A lysine on an aspartate-rich loop is the most distinctive residue of this site on the Peptidase M41 domain-containing protein from Streptomyces triticirhizae. Nearby lie a hydrophobic patch and an acidic helical surface. The binder was a 116-residue nanobody, numbered sequentially rather than by an antibody scheme. All structures and binding effects described here were computed, not measured.

Target sequence: MSRVAMLTDCDDVVTVLGLTPALYRQLLCVHEAGHVIAADGLGVPVLGARLTLNDPEDKRLGYVELGPQPLADGSRLALLGRLIVRAAGAQAAYLWLERRGTTADLAALRQDPDLFGADDDCTEAAEACAAQPEYGLTPQAGVVPAAQLLLARWPAVLRVAYWLGRRERLDGQQLRALLTDADRAAWPGASRAVVGS

Starting binder: QVQLVESGGGLVRTGGSLRLSCAASGSKRRPIMWKWYRQAPGLQREWIATIYSFGLIYYASSVEGRFTGSRENEETVYLYLNNLEPEDTAVYYCEVIIGRRGKSYWGQGTQVTVSS

This is the structural model for those sequences.
């Protein structure tokens, strides 16, 4: 049994990671910022980002609103792009925890979709792969490219996360102001990975 | 398949207290939040509290200061009802939300009756 499975069998994940409510709120902001940065890097319009805490009407912790994916032709590249965006929330959360110097075994925890609030993202990625099995992709295919994109643009991830935490809602105009052409240019390798079929 | 069981309702005198519980089982994913509601006969369902898995709790103004939520573990939350009045008589419902996209599950409700 993996170390993560043993911990989740016996312990509260929030307690194991030492996450106060304030730190967990920051983690949520970083998670959503990961989606923003990955979507922007792939040319997907980012229309808004939101935390939905203390909202009796909303059943989510937060979300990002995306426009149409520019490559939506059912191709392998289109599927890979979706996997990258789906993986980016959890990958941003993982990278943020790693850089804070947490003592938990983050490598084992990275595979637990519940840990970083990524469980629906992982499920949607798996469903997307299952719907197009001819491409031989799994959700794992998006993980490394997402992490590479986020690391290349890490200051932008932190900038979006900070303002999302301050405002709890950012519209597309506000998000565009937080993202610069220099930030977009920092990810040429991820563009080649998406195109290189 | 997710199963959600509320318990702890009953008959209590004015000024009394009860502890309601909501236990979710059968999920591959851990809950991210629980919401408590109540519905008196002939009235619309009223939201009363939200308990997040990471320790934040919010209350409706109608119950703040008298009701206290807590999370026991990853699967179970409580709602402590203190200083109960006849106007608190209602069926109390728990909604558990699993996953970031807000898939929700409801219990059957537990009756709270406050006598004078």
């Amino acid at each position: 049994m993996s170390r993560v499975a043993m911990l989740t069998d016996c312990d509260d994940v929030v307690t194991v990671l030492g996450l106060t409510p304030a730190l967990y709120r920051q983690l949520l902001c970083v998670h959503e910022a990961g989606h923003v940065i990955a979507a922007d890097g792939l040319g997907v319009p980012v229309l808004g980002a939101r935390l939905t805490l203390n909202d009796p009407e909303d059943k989510r912790l937060g979300y990002v609103e995306l426009g149409p994916q520019p490559l939506a032709d059912g191709s392998r590249l289109a599927l890979l792009g979706r996997l990258i965006v789906r993986a980016a929330g959890a990958q941003a959360a993982y990278l943020w925890l790693e850089r804070r110097g947490t003592t938990a075994d983050l490598a084992a925890l990275r595979q637990d979709p519940d840990l970083f609030g990524a469980d629906d993202d992982c499920t949607e990625a798996a469903e997307a792969c299952a719907a197009q099995p001819e491409y031989g992709l799994t959700p794992q295919a998006g993980v490394v490219p997402a992490a590479q994109l986020l690391l290349a643009r890490w200051p932008a991830v932190l900038r979006v996360a900070y303002w999302l935490g301050r405002r709890e809602r950012l519209d597309g105009q506000q998000l565009r102001a937080l993202l610069t052409d220099a930030d977009r240019a920092a990810w040429p390798g991820a563009s080649r990975a998406v195109v290189g079929s | 398949q997710v199963q959600l069981v509320e318990s702890g309702g009953g008959l209590v005198r004015t000024g009394g207290s009860l502890r309601l519980s909501c236990a979710a089982s059968g999920s591959k994913r851990r809950p991210i939040m629980w919401k408590w509601y109540r519905q008196a006969p002939g009235l619309q369902r009223e939201w009363i509290a939200t308990i997040y898995s990471f320790g934040l709790i919010y209350y409706a103004s109608s119950v703040e200061g008298r009701f206290t939520g807590s999370r026991e573990n990853e699967e179970t939350v409580y709602l402590y009802l203190n200083n109960l009045e006849p106007e608190d008589t209602a069926v109390y419902y728990c909604e558990v939300i699993i996953g970031r996209r807000g898939k929700s599950y409801w219990g059957q409700g537990t009756q709270v009756t406050v006598s004078s």

Each step mutated the template, meaning the best binder so far, and was judged against it.

The binder was first altered by Tyr58Glu and Ile97Val, and its predicted grip loosened. Tyr58 in CDR2 had rested against target Asn54, and Ile97 in CDR3 against the loop lysine, target Lys59. Both replacements offered less packing surface, but the variant had no reliable pose to confirm that explanation.

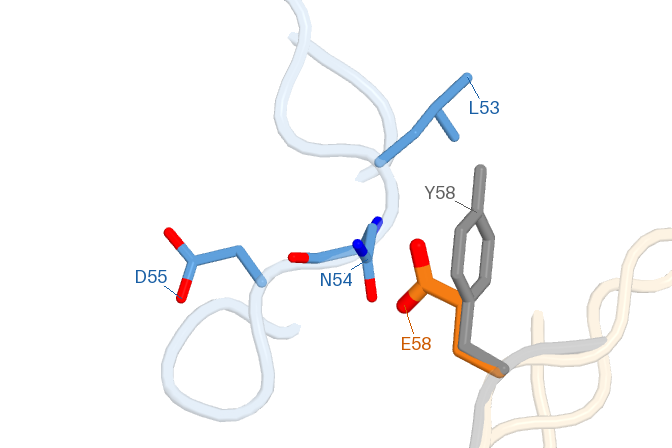
Tyr58Glu, overlaid on the template's pose near target Leu53, Asn54 and Asp55, with the old side chain gray, the new one orange and target residues blue. In every panel, a dashed line is a polar contact in that particular model; a bond that most other predictions lack is treated as absent in the text.

The model suggested that Lys28Ala, Gly99Asp and Ser104Val left affinity lower than before. No dependable pose emerged. Valine could not keep Ser104's hydrogen bond to target Lys59, and the new aspartate may have been repelled by target Asp119 and Asp120.

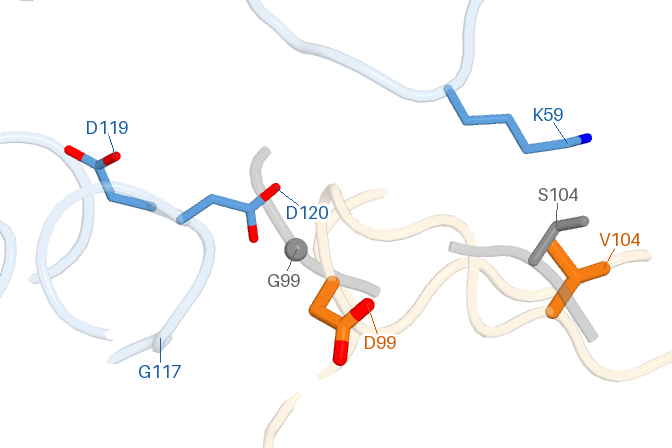
Gly99Asp and Ser104Val with target Lys59, Asp119 and Asp120.

With Ile97Leu and Arg101Trp, the binder was predicted to hold the target much less firmly. Arg101 in CDR3 had formed salt bridges with target Asp121 and Glu124. Tryptophan traded that charge for bulk while leucine reshaped the side chain beside target Lys59, and the placement became uncertain.

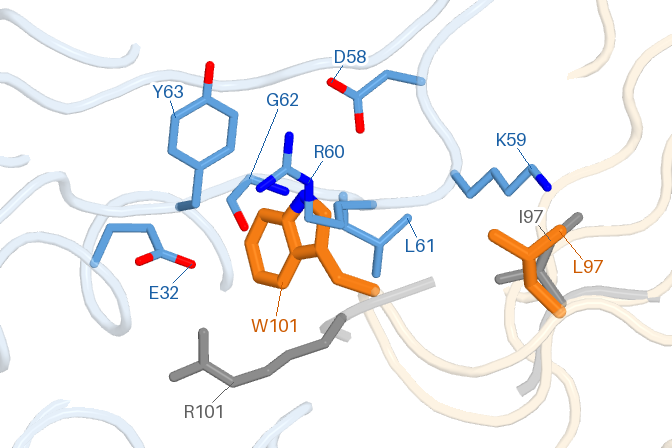
Arg101Trp and Ile97Leu, overlaid on the template's pose near target Glu32, Lys59, Arg60 and Leu61.

The Arg101Phe and Ser104Asn pair hurt predicted binding badly, leaving no trustworthy pose. An aromatic ring again replaced the arginine facing the acidic surface, though disturbing Ser104's bond to target Lys59 could also have mattered.

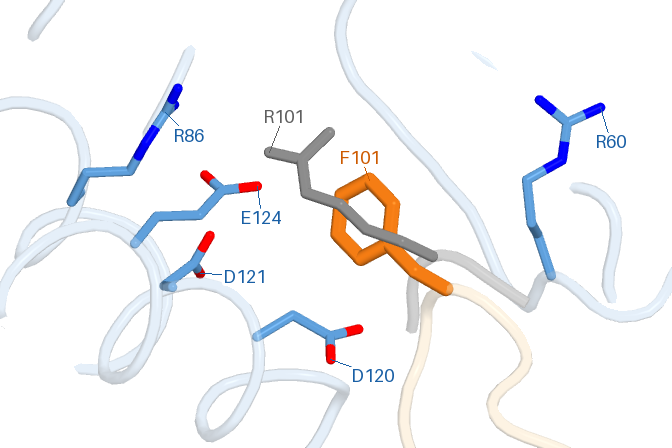
Arg101Phe with target Asp120, Asp121 and Glu124.

Tyr52Gln with Gly102Met came out far looser than the template in the prediction, with no settled placement. Tyr52 had packed against target Leu53 and Leu61 and hydrogen-bonded to the Asn54 backbone. Glutamine probably suited those leucines poorly, while methionine added length near target Lys59 and Arg60.

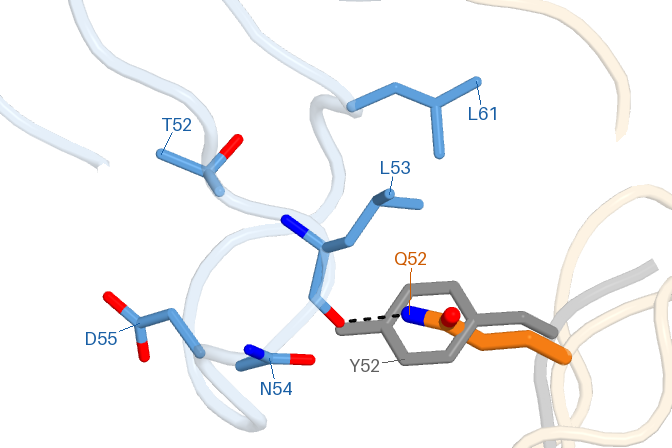
Tyr52Gln with target Leu53, Asn54 and Leu61.

Versus the template, Arg101Ser was predicted to be about an equally good binder, and it was not adopted. Serine gave up the salt bridges but kept the backbone hydrogen bond to target Asp120 and added one through its side chain. Lost charge alone therefore seemed unlikely to explain the aromatic variants.

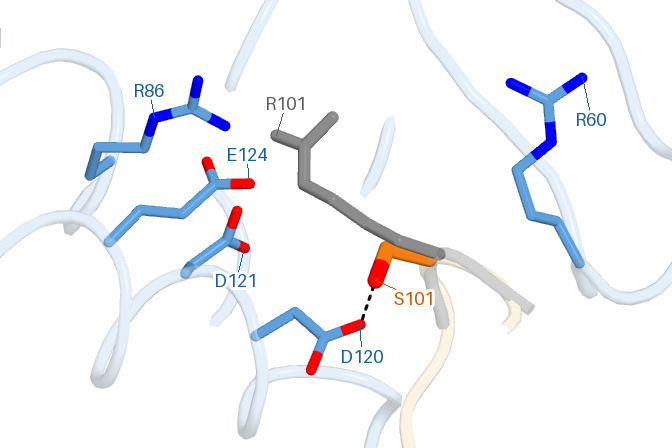
Arg101Ser with target Asp120, Asp121 and Glu124.

The binder was next altered by Leu56Tyr, and its modelled grip loosened greatly. Leu56 in CDR2 had lain against target Pro21. The larger ring may have crowded that helix, although the model could not place the variant reliably.

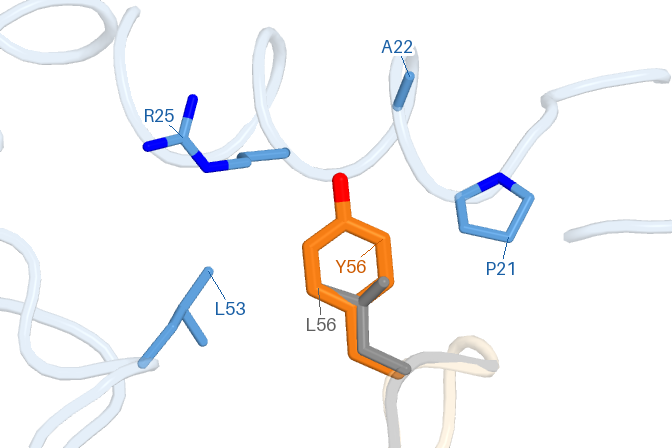
Leu56Tyr with target Pro21, Ala22, Arg25 and Leu53.

The model suggested that Arg30Tyr, Phe54Trp and Tyr58Lys left affinity far lower, with no clear pose. They removed Arg30's salt bridge to target Asp112, enlarged the ring against target Tyr24 and Leu61, and replaced the ring beside target Asn54. Their effects could not be separated.

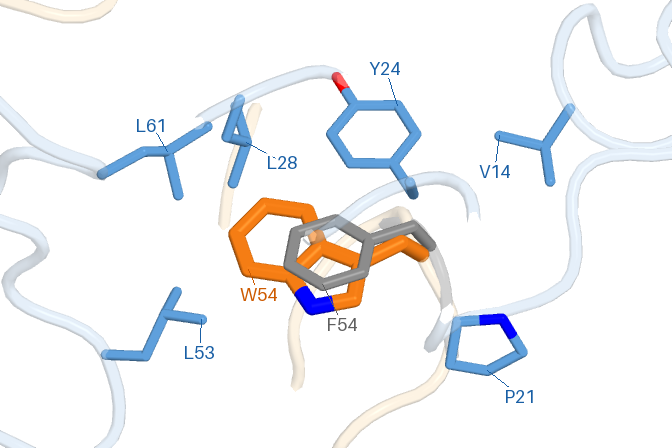
Phe54Trp, overlaid on the template's pose near target Val14, Tyr24, Leu28 and Leu61.

With Ser53Phe, the binder was predicted to hold the target more firmly, and this became the template. The CDR2 serine had only grazed target Val14, whereas phenylalanine packed against target Tyr24, and the neighbouring binder Phe54 gained contact with target Leu53. Fuller coverage of the hydrophobic patch probably outweighed the packing lost elsewhere.

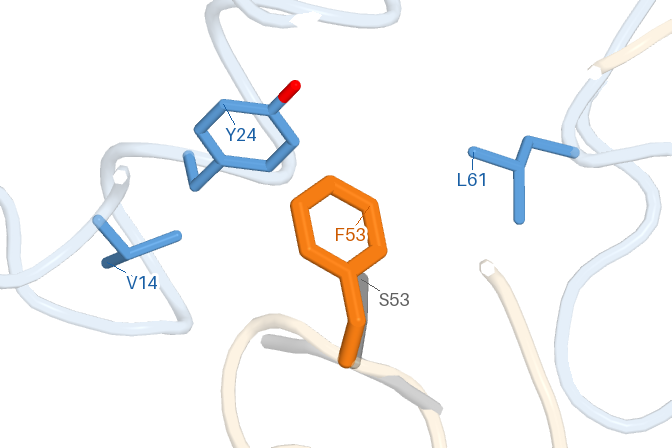
Ser53Phe with target Val14, Tyr24 and Leu61.

The Phe54Val, Tyr58Gln and Gly102Asp combination hurt predicted binding severely and gave no credible pose. Phe54 had by now nestled among target Val14, Pro21, Tyr24, Leu28 and Leu53. Valine was probably too small to fill that space, though the other mutations may have contributed.

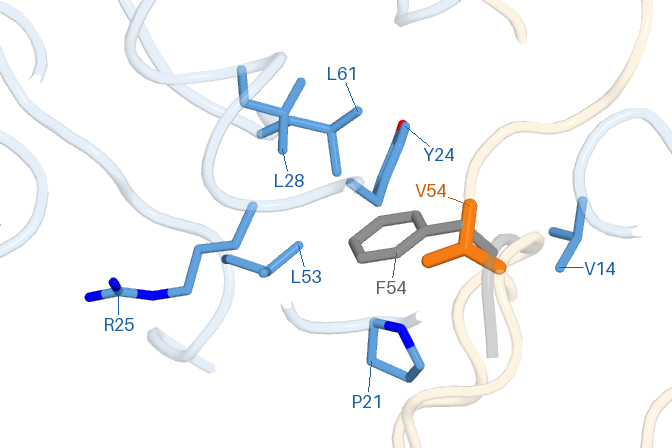
Phe54Val with target Val14, Pro21, Tyr24, Leu28 and Leu53.

Met33Gln, Tyr52Phe and Tyr58Thr were predicted to bind more tightly than the template, and all were carried forward. In CDR1, Met33 had packed against target Lys59 and Arg60; glutamine instead hydrogen-bonded to the Lys59 backbone and lay against Leu61. Phe52 kept the leucine contacts without the hydroxyl's hydrogen bond, and Thr58 largely withdrew from the target. The glutamine's bond was a plausible benefit, but no mutation was tested alone.

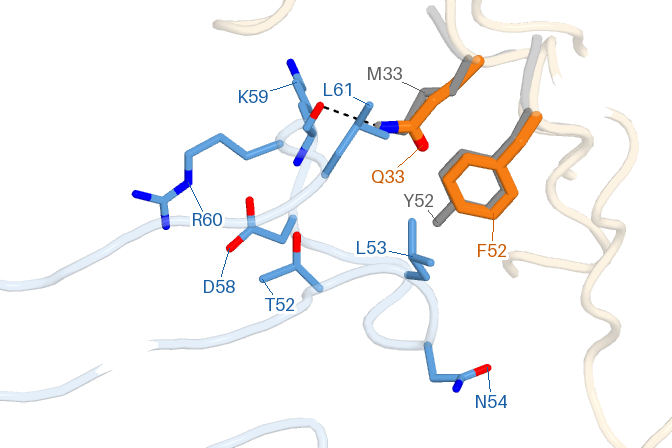
Met33Gln and Tyr52Phe with target Leu53, Lys59, Arg60 and Leu61.

Versus that template, the Leu56Trp and Arg101Leu variant was predicted to be the weaker binder. Tryptophan reached beyond target Leu53 to Pro21, Ala22 and Arg25, while Leu101 kept only the backbone bond to target Asp120. Binder Arg30 and Arg100 also lost salt bridges, which the broader packing apparently did not repay.

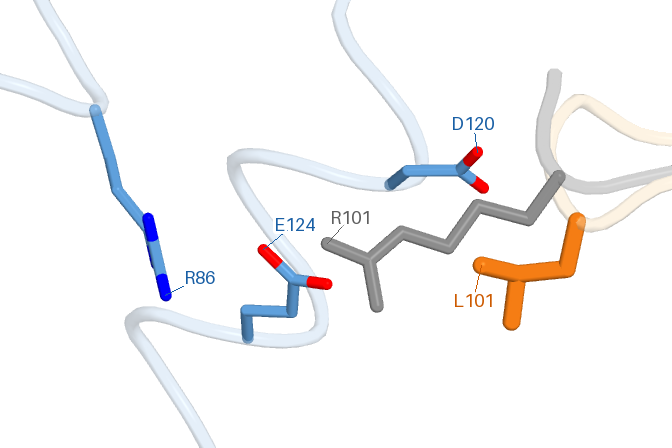
Arg101Leu with target Arg86, Asp120 and Glu124.

The binder was then altered by Gly55Val, and its predicted grip loosened sharply, with no convincing pose. The CDR2 glycine had just brushed target Pro21. A branched side chain may have lacked room there, or strained a turn that needed glycine's flexibility.

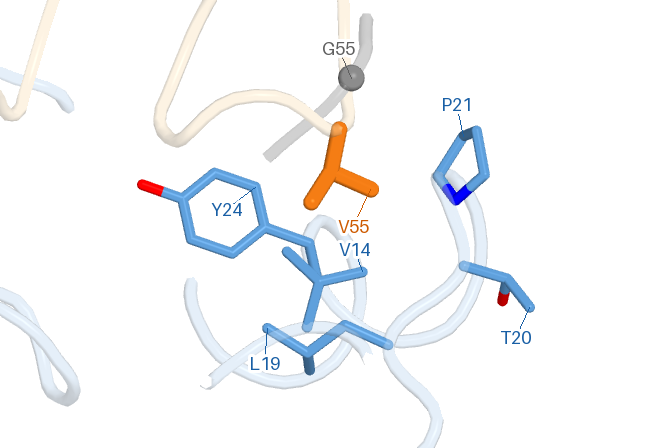
Gly55Val with target Val14, Pro21 and Tyr24.

The model suggested that Phe52Ile, Phe53Gln and Gly99Val left affinity much lower than before. Ile52 still met target Leu53 and Leu61, Gln53 hydrogen-bonded to target Tyr24 and the Asp114 backbone, and Val99 made little contact. However, binder Phe54 lost target Pro21, Leu28 and Leu53, suggesting that the flanking rings had helped seat it.

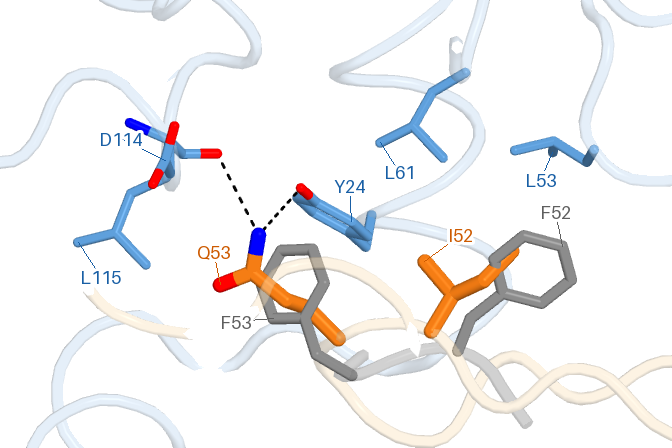
Phe53Gln and Phe52Ile with target Tyr24, Leu53, Leu61 and Asp114.

With Arg101Leu alone, the binder was predicted to hold the target about as firmly, and the template stayed. The pose shifted, and leucine packed against target Asp120 without arginine's salt bridges or backbone bond. This pointed to Leu56Trp, alone or in combination, as the cost in the earlier pair.

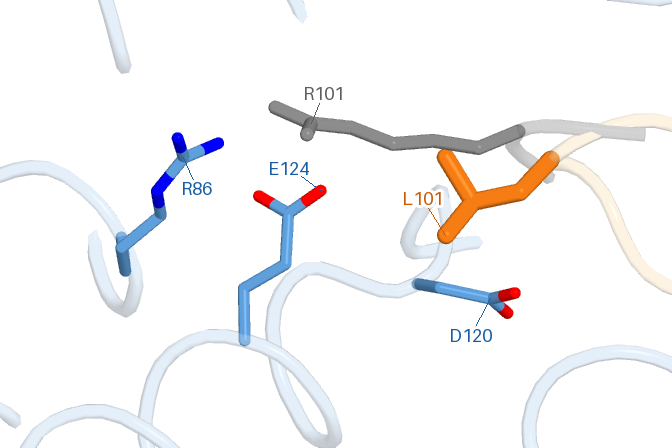
Arg101Leu with target Arg86, Asp120 and Glu124.

The Gly99Asn and Gly102Thr pair helped predicted binding and entered the template. Both CDR3 glycines had hardly reached the target. Asn99 now hydrogen-bonded to target Asp114 and lay against Asp119, while Thr102 packed against target Lys59 and Arg60. Modest, uncharged polar side chains seemed to suit these gaps, though their separate contributions were unknown.

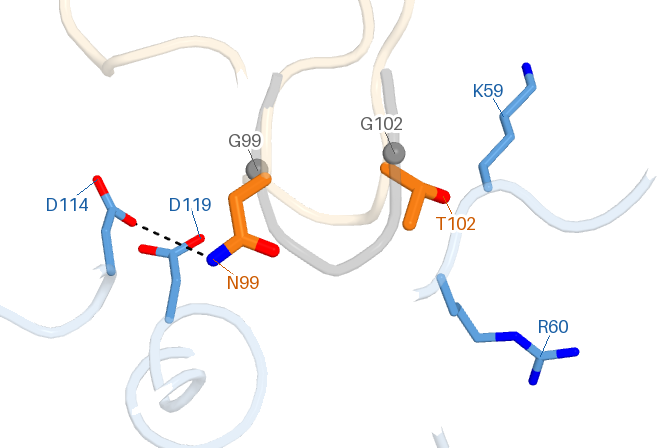
Gly99Asn and Gly102Thr with target Lys59, Arg60, Asp114 and Asp119.

Ile32Val was predicted to bind more loosely than the template. The CDR1 isoleucine had only skimmed target Lys59 and Leu61, and valine made no lasting contact. Binder Arg30 also lost its salt bridge to target Asp114, and binder Asn99 its packing on target Asp119, so Ile32 may have braced the loops.

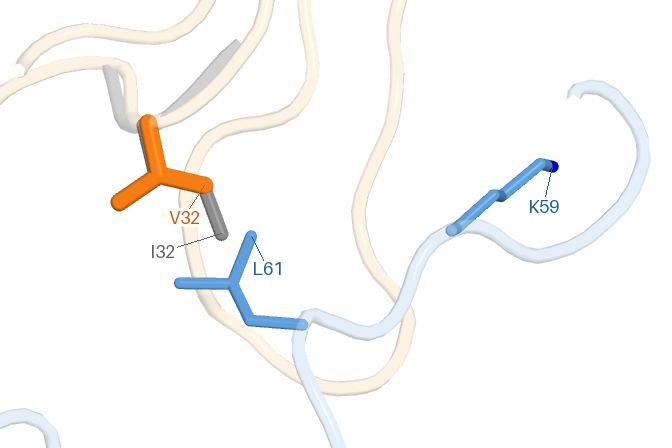
Ile32Val with target Lys59 and Leu61.

Versus the template, the Arg29Lys, Lys35Arg and Phe54Asn variant was predicted to be much the weaker binder, and its pose was unresolved. Arg29 had paired with target Asp119, and Lys35 had bonded to the target's Pro56 backbone. Those swaps preserved charge, so a polar asparagine in the hydrophobic patch was the likeliest, though unproven, cause.

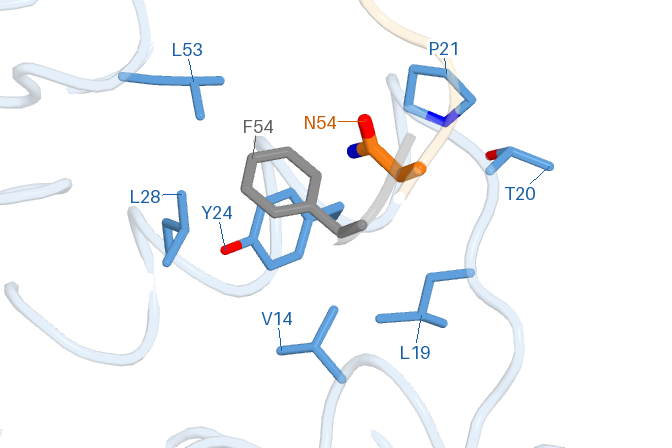
Phe54Asn with target Val14, Pro21, Tyr24, Leu28 and Leu53.

The best design overall carried Met33Gln, Tyr52Phe, Ser53Phe, Tyr58Thr, Gly99Asn and Gly102Thr. Its predicted binding was far better than the starting binder's, with a moderately confident interface.

Final binder: QVQLVESGGGLVRTGGSLRLSCAASGSKRRPIQWKWYRQAPGLQREWIATIFFFGLITYASSVEGRFTGSRENEETVYLYLNNLEPEDTAVYYCEVIINRRTKSYWGQGTQVTVSS

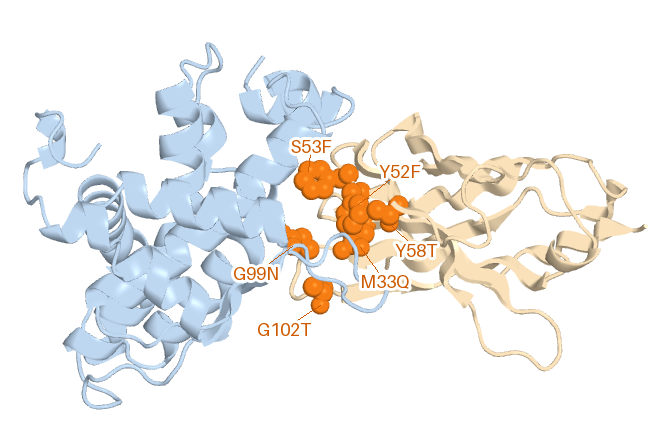
The final complex, with the target pale blue, the binder pale orange and side chains that differ from the start as orange spheres.

The predictions favored phenylalanines at binder positions 52, 53 and 54, covering target Val14, Pro21, Tyr24, Leu28, Leu53 and Leu61. The evidence was most direct at 53, since 52 and 54 were only changed alongside other positions. Around target Lys59, the preferred design combined Glu95's salt bridge, hydrogen bonds from Gln33 and Ser104, and packing from Ile97 and Thr102. Binder Lys35 and Trp47 held target Pro56.

Against the target's acidic residues, that design kept arginines at 29, 30 and 71 and an asparagine at 99. Position 101 was more forgiving, accepting serine or leucine as well as arginine, although both variants with an aromatic there fared badly. The predictions favored keeping Gly55, Leu56 and Ile32, and avoiding bulky rings at 56, a shorter side chain at 32 and, more tentatively, any replacement for the phenylalanine at 54.